An antibody Fv against the ubiquitin-like domain of mouse IQ motif and ubiquitin-like domain-containing protein

The starting design is an antibody Fv, modelled with loops from its heavy chain (HC) and light chain (LC) resting against the ubiquitin-like domain of mouse IQ motif and ubiquitin-like domain-containing protein. All structures and outcomes here come from computation, and no affinity has been measured.

Target sequence: ATVKIVLIPAGQEIIMPFRVDAPFRFLKEHFAHLLHIPHYVLQITHEGIIVGNNESLIQYGIKPQEIVQVEVFSTLP

Starting design: VH: EVQLVQSGAEVKKPGESLNISCKASGYTFTDYHIAWVRQLPGKGLEWMGIILVRHGPTRYSPSFQGQVTISADKSISTAYLQWRSLKASDSAVYYCARYDASIRAFDLWGRGTLVTVSS VL: QSVLTQPPSVSGAPGQRVTISCAGSSSVDLERSDVYWYQQLPGTAPKLLIYGNNKRPSGVPDRFSGSKSGTSASLAITGLQAEDEADYYCQSTDLGDNVYTVFGTGTKVTVL

Co-folded model of the target and the binder:
Amino acid sequence: ATVKIVLIPAGQEIIMPFRVDAPFRFLKEHFAHLLHIPHYVLQITHEGIIVGNNESLIQYGIKPQEIVQVEVFSTLP
Amino acid sequence: EVQLVQSGAEVKKPGESLNISCKASGYTFTDYHIAWVRQLPGKGLEWMGIILVRHGPTRYSPSFQGQVTISADKSISTAYLQWRSLKASDSAVYYCARYDASIRAFDLWGRGTLVTVSS
Amino acid sequence: QSVLTQPPSVSGAPGQRVTISCAGSSSVDLERSDVYWYQQLPGTAPKLLIYGNNKRPSGVPDRFSGSKSGTSASLAITGLQAEDEADYYCQSTDLGDNVYTVFGTGTKVTVL
């Protein structure tokens, strides 16, 4: 699928492909590397629901051809 | 006007099935999520699970996974909590609650459905 | 099962300040998840009182305030009134392998 990433609180949008069966842990690790911060401080939400590290887009009913939004933010102050 | 209207009280026997409902009105049903919360007599609140109304996936508390089914019918703005086989220990008040993603909180609650399961 | 621990009861005279603690655990880590508070008046459904640790919805008096420090959160009620006699629940998120909502054990506030 195509994922629209909204970085919080800045609101910057990033468009990237992400497999619907890939665990969200991979997305956290990707942004942790990109942002030079530990992955365990990142939190991802979809429709206001915090997603689990071992969950995937397919568990949220997202099909491969769909565009889906997630929000990425740090849990640190 | 903005409200969740739950189905009426139920008196059932162990082993019977049950489907209780939560009808939303006064707001766009698919813009929010619906959770179910159990309150045993004299006890606290227990989160049972939530349905993401737009796409229909559910997430359950580990304690309730496999014990109940949460579902929704978008055409009538209604969420459901279902048992295949009730136990006496299911006697409780069951609340539905709307989850507002913008504040990440349960900002609207039904009045509760009293379920009594006894021989 | 994960829980958020609250004192079973607290009490105060009218006009006094009371506080209700909410303690996290290893999997309900309040440093990493927000805390919400709900008021349940006798015989009624819960009502949202505080969201996002310290924010009040419209219609909630400013004598209700929330705070969070480290792995603990607190609800304060100042100017305690008879109508504040209710059960109060904190709520947060278990961020383990399975992410789910967790309510606190509940605190009964008695107005003397």
């Amino acid at each position: 699928a195509t994922v629209k990433i909204v970085l919080i609180p800045a609101g910057q949008e990033i468009i990237m492909p992400f497999r619907v069966d890939a665990p969200f842990r991979f997305l956290k690790e990707h942004f942790a590397h990109l942002l030079h911060i530990p992955h365990y401080v990142l939190q991802i939400t979809h429709e206001g629901i915090i997603v689990g590290n071992n969950e995937s887009l397919i568990q949220y009913g997202i099909k491969p051809q769909e565009i889906v939004q997630v929000e990425v933010f740090s849990t640190l102050p | 006007e903005v409200q969740l209207v739950q189905s009426g009280a139920e008196v059932k026997k162990p082993g019977e099935s049950l489907n209780i409902s939560c009808k939303a009105s006064g707001y766009t049903f698919t813009d929010y999520h619906i959770a179910w919360v159990r309150q045993l007599p004299g006890k606290g609140l227990e989160w049972m699970g939530i349905i993401l109304v737009r796409h229909g996936p559910t997430r359950y508390s580990p304690s309730f996974q496999g014990q109940v089914t949460i579902s929704a019918d978008k055409s009538i703005s209604t969420a459901y909590l279902q048992w295949r086989s009730l136990k006496a220990s299911d006697s409780a008040v069951y609340y539905c609650a709307r989850y507002d993603a913008s504040i990440r909180a349960f900002d609207l609650w039904g009045r509760g459905t009293l379920v009594t399961v006894s021989s | 099962q994960s829980v958020l621990t609250q004192p079973p009861s607290v009490s105060g005279a009218p006009g006094q300040r009371v506080t209700i603690s909410c303690a996290g655990s290893s999997s309900v880590d309040l440093e990493r998840s927000d805390v919400y508070w709900y008021q349940q008046l006798p015989g009624t459904a819960p009502k949202l009182l505080i969201y996002g640790n310290n924010k009040r919805p419209s219609g909630v008096p400013d004598r209700f305030s929330g705070s969070k420090s480290g792995t603990s959160a607190s609800l304060a009620i100042t100017g305690l009134q008879a109508e504040d006699e209710a059960d109060y629940y904190c709520q947060s998120t278990d961020l383990g392998d399975n992410v789910y909502t967790v309510f606190g054990t509940g605190t009964k506030v008695t107005v003397l």

Numbering runs sequentially along each chain, without a standard antibody scheme. Residues marked HC or LC are the antibody's, and unmarked ones are the target's.

The Fv straddles the target loop around E47 to G52. HC H33 and HC Y99 hydrogen-bond to its backbone, while HC L52 and HC P57 lie against the nearby helical Y60, and HC R59 reaches I50, E55 and Y60. LC L95 and LC V99 cover I50, and LC R32 meets Y40, Q43 and T75. Each step alters the template, meaning the best design so far, and is compared with it.

1. Problem: What does HC L52V, in CDR-H2, do? Solution: It is expected to reduce affinity. The leucine rests against I49 and Y60, whereas the valine touches E47 instead. A shorter side chain probably cannot span the gap to that hydrophobic pair. The leucine stays.

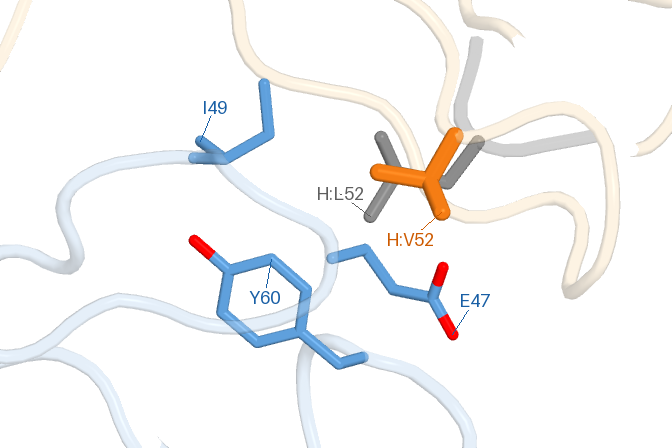
HC L52V near E47, I49 and Y60, with the old side chain in gray, the new one in orange and target residues in blue. Only one of the repeated predictions is pictured each time, with dashes for its possible hydrogen bonds; the text goes by what most predictions agree on, which may be fewer bonds.

2. Problem: How does HC A101S, in CDR-H3, fare? Solution: Predicted binding is essentially unchanged. The alanine only grazes E47 and G48, and the serine adds a hydrogen bond to the E47 backbone. That bond may merely repay the cost of taking a hydroxyl out of water. The template keeps alanine.

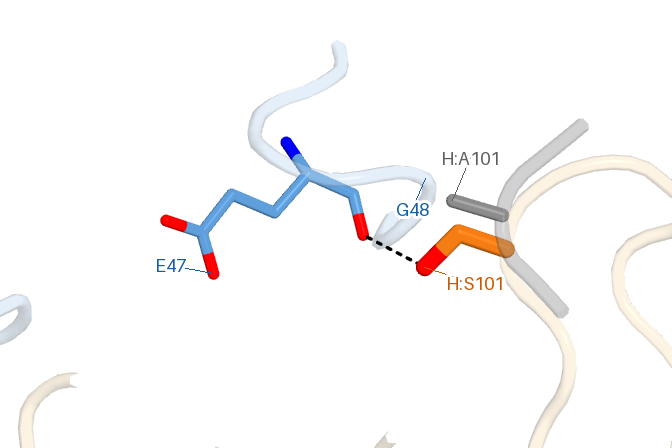
HC A101S beside target E47 and G48.

3. Problem: What follows from HC R104K, also in CDR-H3? Solution: The variant ranks about level with the template. The arginine lies against F73, on a target strand, while the lysine settles by G48. Either long, positive side chain seems acceptable, so the F73 contact itself may matter little. The change is not kept.

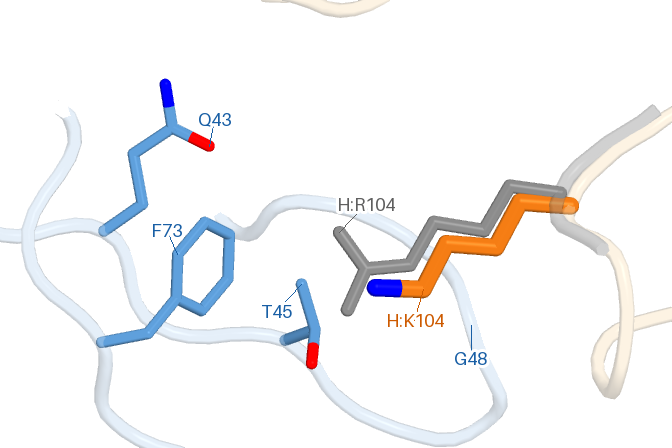
HC R104K with target Q43, T45, G48 and F73.

4. Problem: What happens when HC R104L is paired with LC L95Y, in CDR-L3? Solution: The result is a large predicted loss. In the template these residues touch F73 and I50 respectively, but the variant cannot be placed reliably on the target. One change removes a charge and the other adds bulk, and this step cannot separate their effects. Both are dropped.

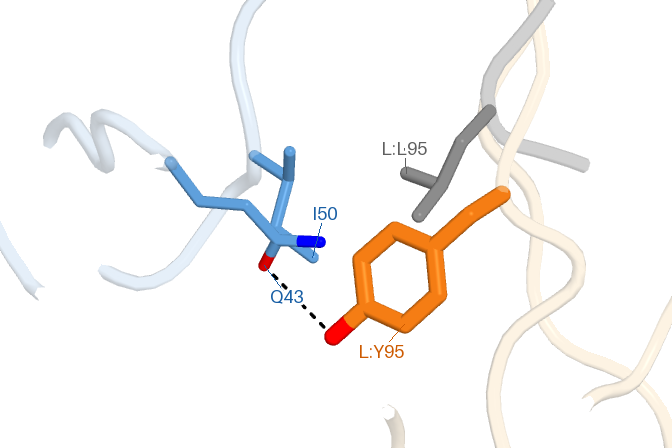
LC L95Y next to target Q43 and I50.

5. Problem: How do HC R54D and LC R32Y work together? Solution: They rank far worse. HC R54, in CDR-H2, brushes E47, while LC R32, in CDR-L1, lies along Y40 and T75 and makes a backbone hydrogen bond with Q43. No trustworthy complex emerges for the variant. Aspartate might repel E47, or tyrosine might fit poorly where the flexible arginine sits. The template stands.

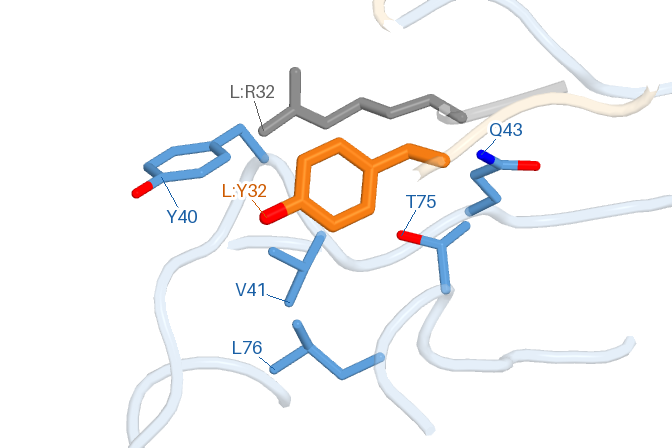
LC R32Y among target Y40, V41, Q43, T75 and L76.

6. Problem: What does HC R104L do alone? Solution: Predicted binding is reduced, though less than in step 4. Leucine might seem a natural partner for F73, which the arginine touches, yet the modelled placement becomes uncertain. Since lysine is tolerated, length or positive charge probably counts for more here than hydrophobicity. The arginine remains.

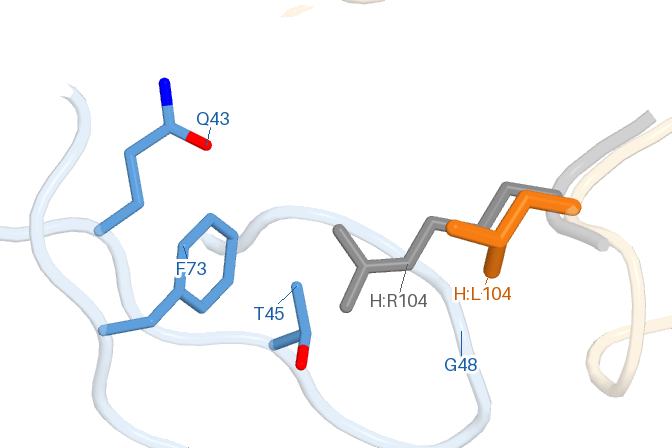
HC R104L with target Q43, T45, G48 and F73.

7. Problem: What is the effect of HC Y99A with LC D97T? Solution: The pair is expected to reduce affinity sharply. HC Y99, in CDR-H3, covers G48 and I49 and hydrogen-bonds to the G48 backbone, whereas LC D97, in CDR-L3, only skims G52 and N54. The variant has no dependable pose. Losing the ring is the likelier cause, although neither change is isolated, and neither is kept.

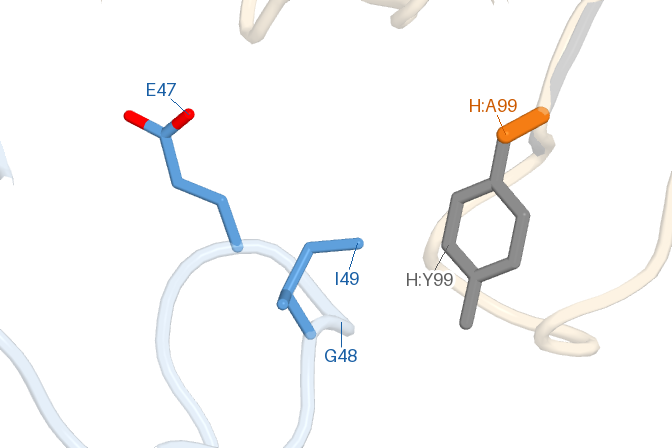
HC Y99A, laid onto the template's pose, with target E47, G48 and I49.

8. Problem: Where does HC R54S with HC R104Q rank? Solution: It ranks far lower. The template's arginines sit near E47 and against F73, and without them the model finds no convincing arrangement. Both replacements are polar but neutral, so the loss of positive charge facing an acidic part of the target is a plausible explanation. Both arginines stay.

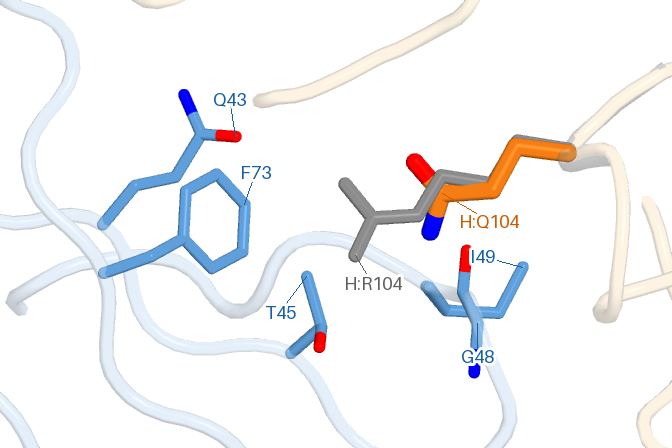
HC R104Q, laid onto the template's pose, with target Q43, T45, G48, I49 and F73.

9. Problem: What comes of HC H55R, in CDR-H2? Solution: This is a predicted gain. The histidine makes only glancing contact with E47 and Y60. Arginine hydrogen-bonds to the G61 backbone, lies against I62 and forms a salt bridge with E66. Its reach apparently brings a further patch of the target into the interface. This variant becomes the template.

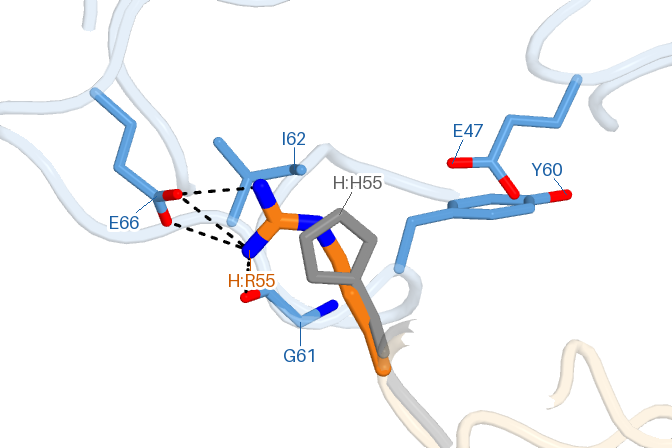
HC H55R with target E47, Y60, G61, I62 and E66.

10. Problem: How does HC R104H fare alongside LC L95Y? Solution: Predicted binding is reduced. The histidine leaves F73 to touch G48 and hydrogen-bond to its backbone, and the tyrosine adds Q43 to the existing I50 contact. LC G96 and LC D97 gain backbone hydrogen bonds with N53 and N54. However, HC Y99 no longer lies flush against G48, and LC R32 loses its bond to Q43. The new contacts seem to come at the expense of established ones, and the pair is set aside.

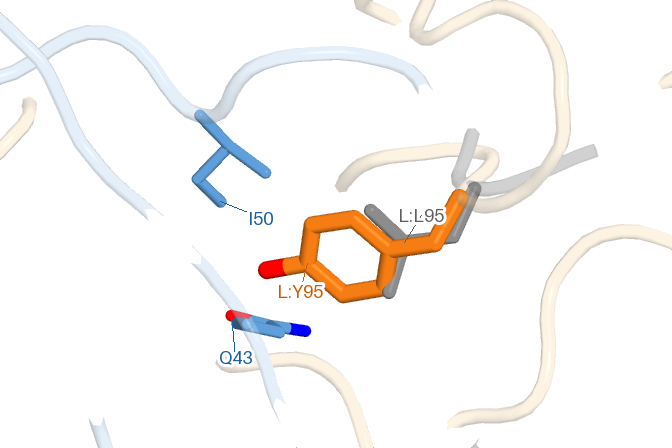
LC L95Y beside target Q43 and I50.

11. Problem: What does HC Y99F do? Solution: It leaves predicted binding about the same. Phenylalanine gives up the hydrogen bond to the G48 backbone but still covers G48 and I49. This suggests that the ring does the useful work and the hydroxyl is dispensable. The template retains tyrosine.

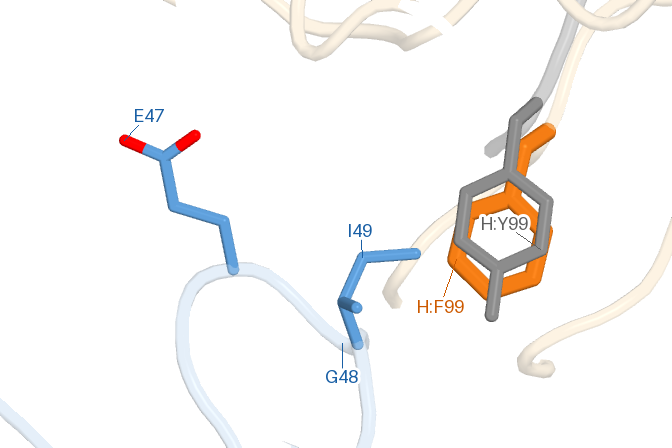
HC Y99F over target E47, G48 and I49.

12. Problem: What results from HC H33T, in CDR-H1, with HC Y99R? Solution: The combination ranks worse. Threonine keeps the histidine's contact with I49 but loses E47, including the backbone hydrogen bond. Arginine still bonds to the G48 backbone, without the ring's cover of G48 and I49. LC D97 picks up N53 and N54, which apparently does not offset the looser fit around the central loop. Neither change is adopted.

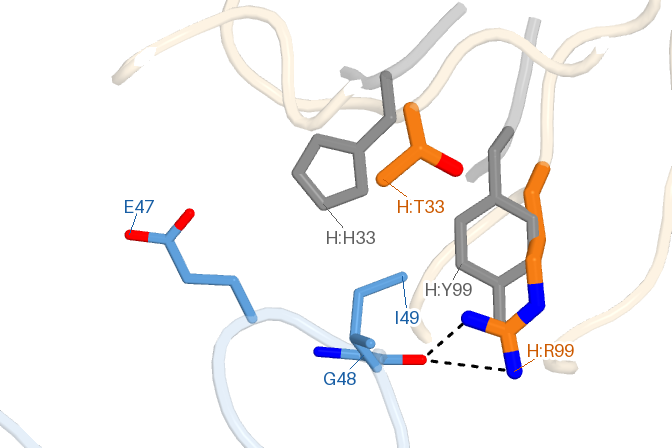
HC Y99R and HC H33T with target E47, G48 and I49.

13. Problem: How does HC R59E, in CDR-H2, affect the design? Solution: A large predicted loss follows. The arginine forms a salt bridge with E55 and hydrogen-bonds to Y60 and the I50 backbone. With glutamate, the complex cannot be modelled with confidence. An acid cannot donate those bonds and would face the like charge of E55, which probably explains the result. The arginine is kept.

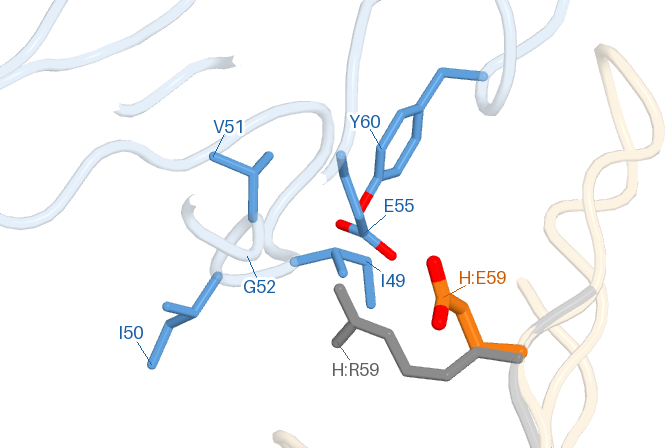
HC R59E, laid onto the template's pose, with target I49, I50, V51, G52, E55 and Y60.

14. Problem: What about HC H33Y with HC Y99K? Solution: This variant ranks far below the template. The original residues together hold E47, G48 and I49, and their replacements yield no reliable placement. Tyrosine may be too large for the histidine's space, and lysine offers no flat face to the loop, but their separate effects are unknown. Both are discarded.

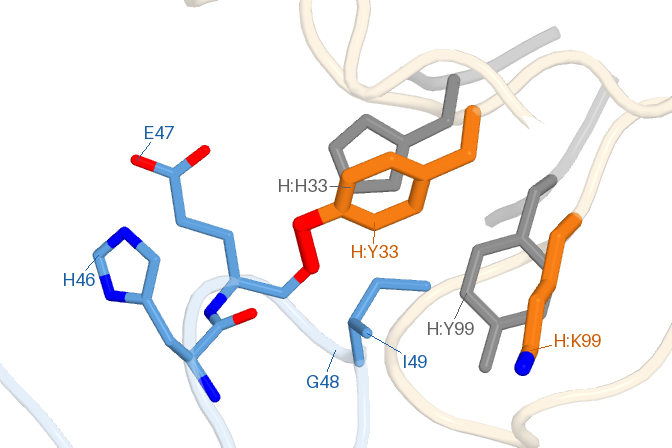
HC H33Y and HC Y99K with target H46, E47, G48 and I49.

15. Problem: What do HC R55F and HC Y99R do together? Solution: They are expected to reduce affinity greatly. Phenylalanine cannot make the arginine's polar links to G61 and E66, and the other change removes the ring from G48 and I49. The resulting pose is too uncertain to interpret. HC Y99R also features in the loss at step 12, so this is no verdict on aromatic residues at HC 55. The template holds.

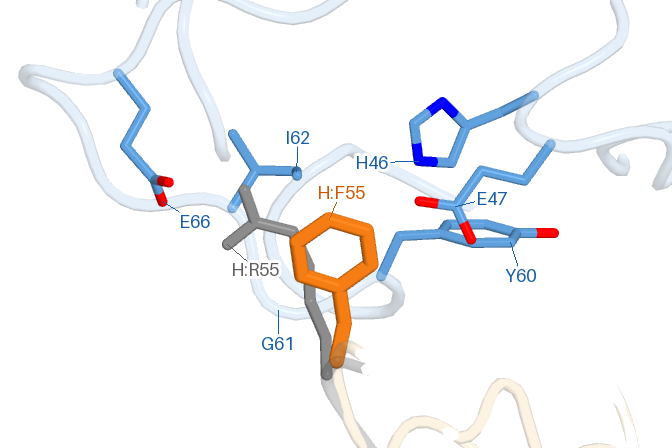
HC R55F, laid onto the template's pose, with target H46, E47, Y60, G61, I62 and E66.

16. Problem: How does HC R55K fare with HC Y99F? Solution: Predicted binding is improved. Lysine keeps the E66 salt bridge and the I62 contact, and rests against G61 instead of hydrogen-bonding to it. Phenylalanine again covers G48 and I49 without the hydroxyl's bond. Because HC Y99F alone is neutral in step 11, the lysine or the combination probably accounts for the gain, though the contacts do not show why. Both changes enter the template.

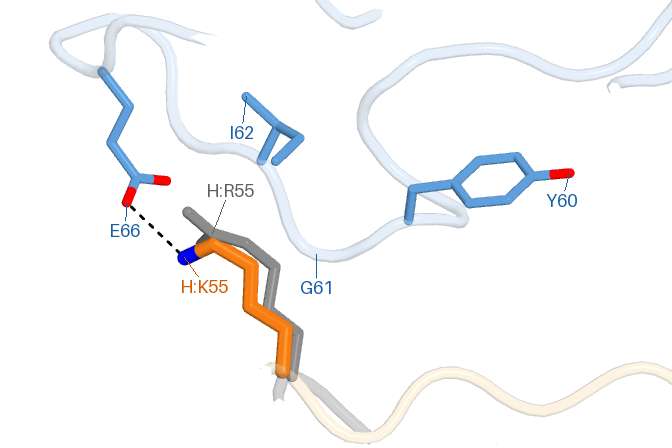
HC R55K with target Y60, G61, I62 and E66.

17. Problem: What is the outcome of HC K55Y with HC P57G, both in CDR-H2? Solution: The pair is expected to enhance affinity. Tyrosine gives up the salt bridge but spreads across G61, I62, E66 and V68. Glycine trades the proline's contact with Y60 for a hydrogen bond between the two backbones, and LC V99 gains contact with G52. Glycine has the backbone NH that proline lacks, and its flexibility may help seat the ring. The credit cannot be divided, and both changes join the template.

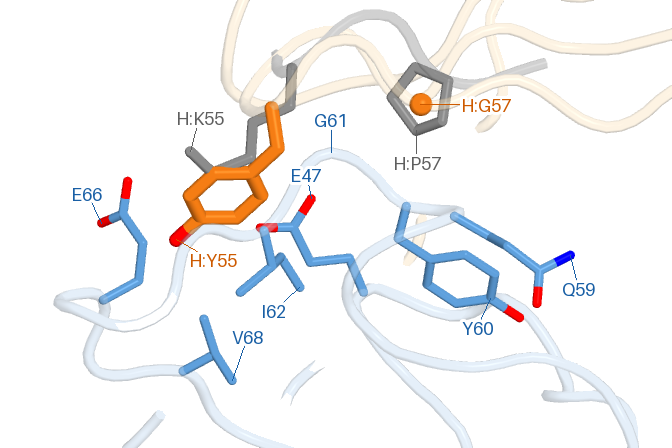
HC K55Y and HC P57G with target E47, Q59, Y60, G61, I62, E66 and V68.

18. Problem: What does HC L52G do? Solution: It ranks far worse. The leucine leans on Y60 in this template, while glycine makes no lasting contact. Hydrogen bonds from HC H33 to E47, HC G57 to Y60 and HC R59 to I50 also vanish. New contacts from HC Y55 to H46, HC R59 to Y60 and LC D97 to N54 do not compensate. The leucine probably braces its neighbors as well as filling space, and it stays.

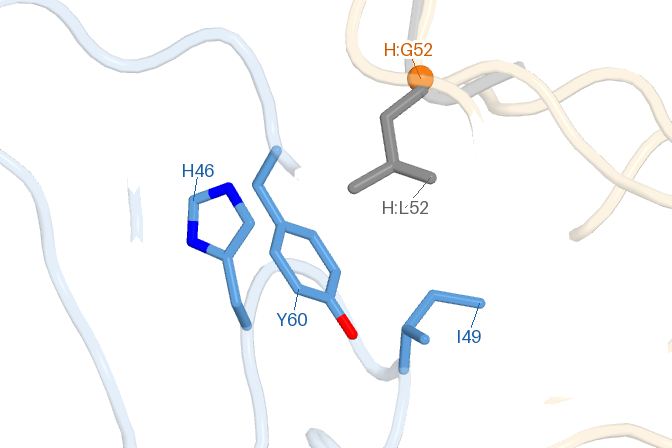
HC L52G near target H46, I49 and Y60.

The best design overall is the template from step 17, which differs from the start by HC H55Y, HC P57G and HC Y99F. It ranks far higher than the starting design, and its interface is predicted with confidence.

Final design: VH: EVQLVQSGAEVKKPGESLNISCKASGYTFTDYHIAWVRQLPGKGLEWMGIILVRYGGTRYSPSFQGQVTISADKSISTAYLQWRSLKASDSAVYYCARFDASIRAFDLWGRGTLVTVSS VL: QSVLTQPPSVSGAPGQRVTISCAGSSSVDLERSDVYWYQQLPGTAPKLLIYGNNKRPSGVPDRFSGSKSGTSASLAITGLQAEDEADYYCQSTDLGDNVYTVFGTGTKVTVL

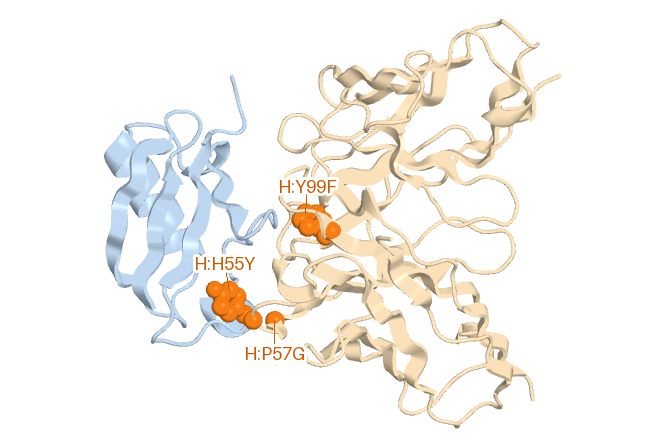
The whole final complex, with the target in pale blue, the binder in pale orange and side chains that differ from the start as orange spheres.

What, then, does this target want from a binder? The predictions favor a close fit around the loop from E47 to I50 and the neighboring Y60. The clearest needs are leucine at HC 52, against Y60, and arginine at HC 59, pairing with E55 and donating hydrogen bonds. An aromatic ring at HC 99 suits G48 and I49, with or without a hydroxyl, and a long, positive side chain suits HC 104. HC 55 does best when it reaches G61, I62 and E66. Arginine and lysine both manage this, but tyrosine combined with glycine at HC 57 ranks highest.

HC H33 and HC R54 engage E47 in the final model, LC R32 holds Y40, Q43 and T75, and LC L95 covers I50. These look worth keeping, though they are only ever changed in pairs. The predictions argue against shrinking HC 52, placing an acid at HC 59 or using leucine at HC 104 and, less certainly, against removing the ring at HC 99. They also give no reason to value an added hydrogen bond for its own sake, especially when established contacts are lost along with it.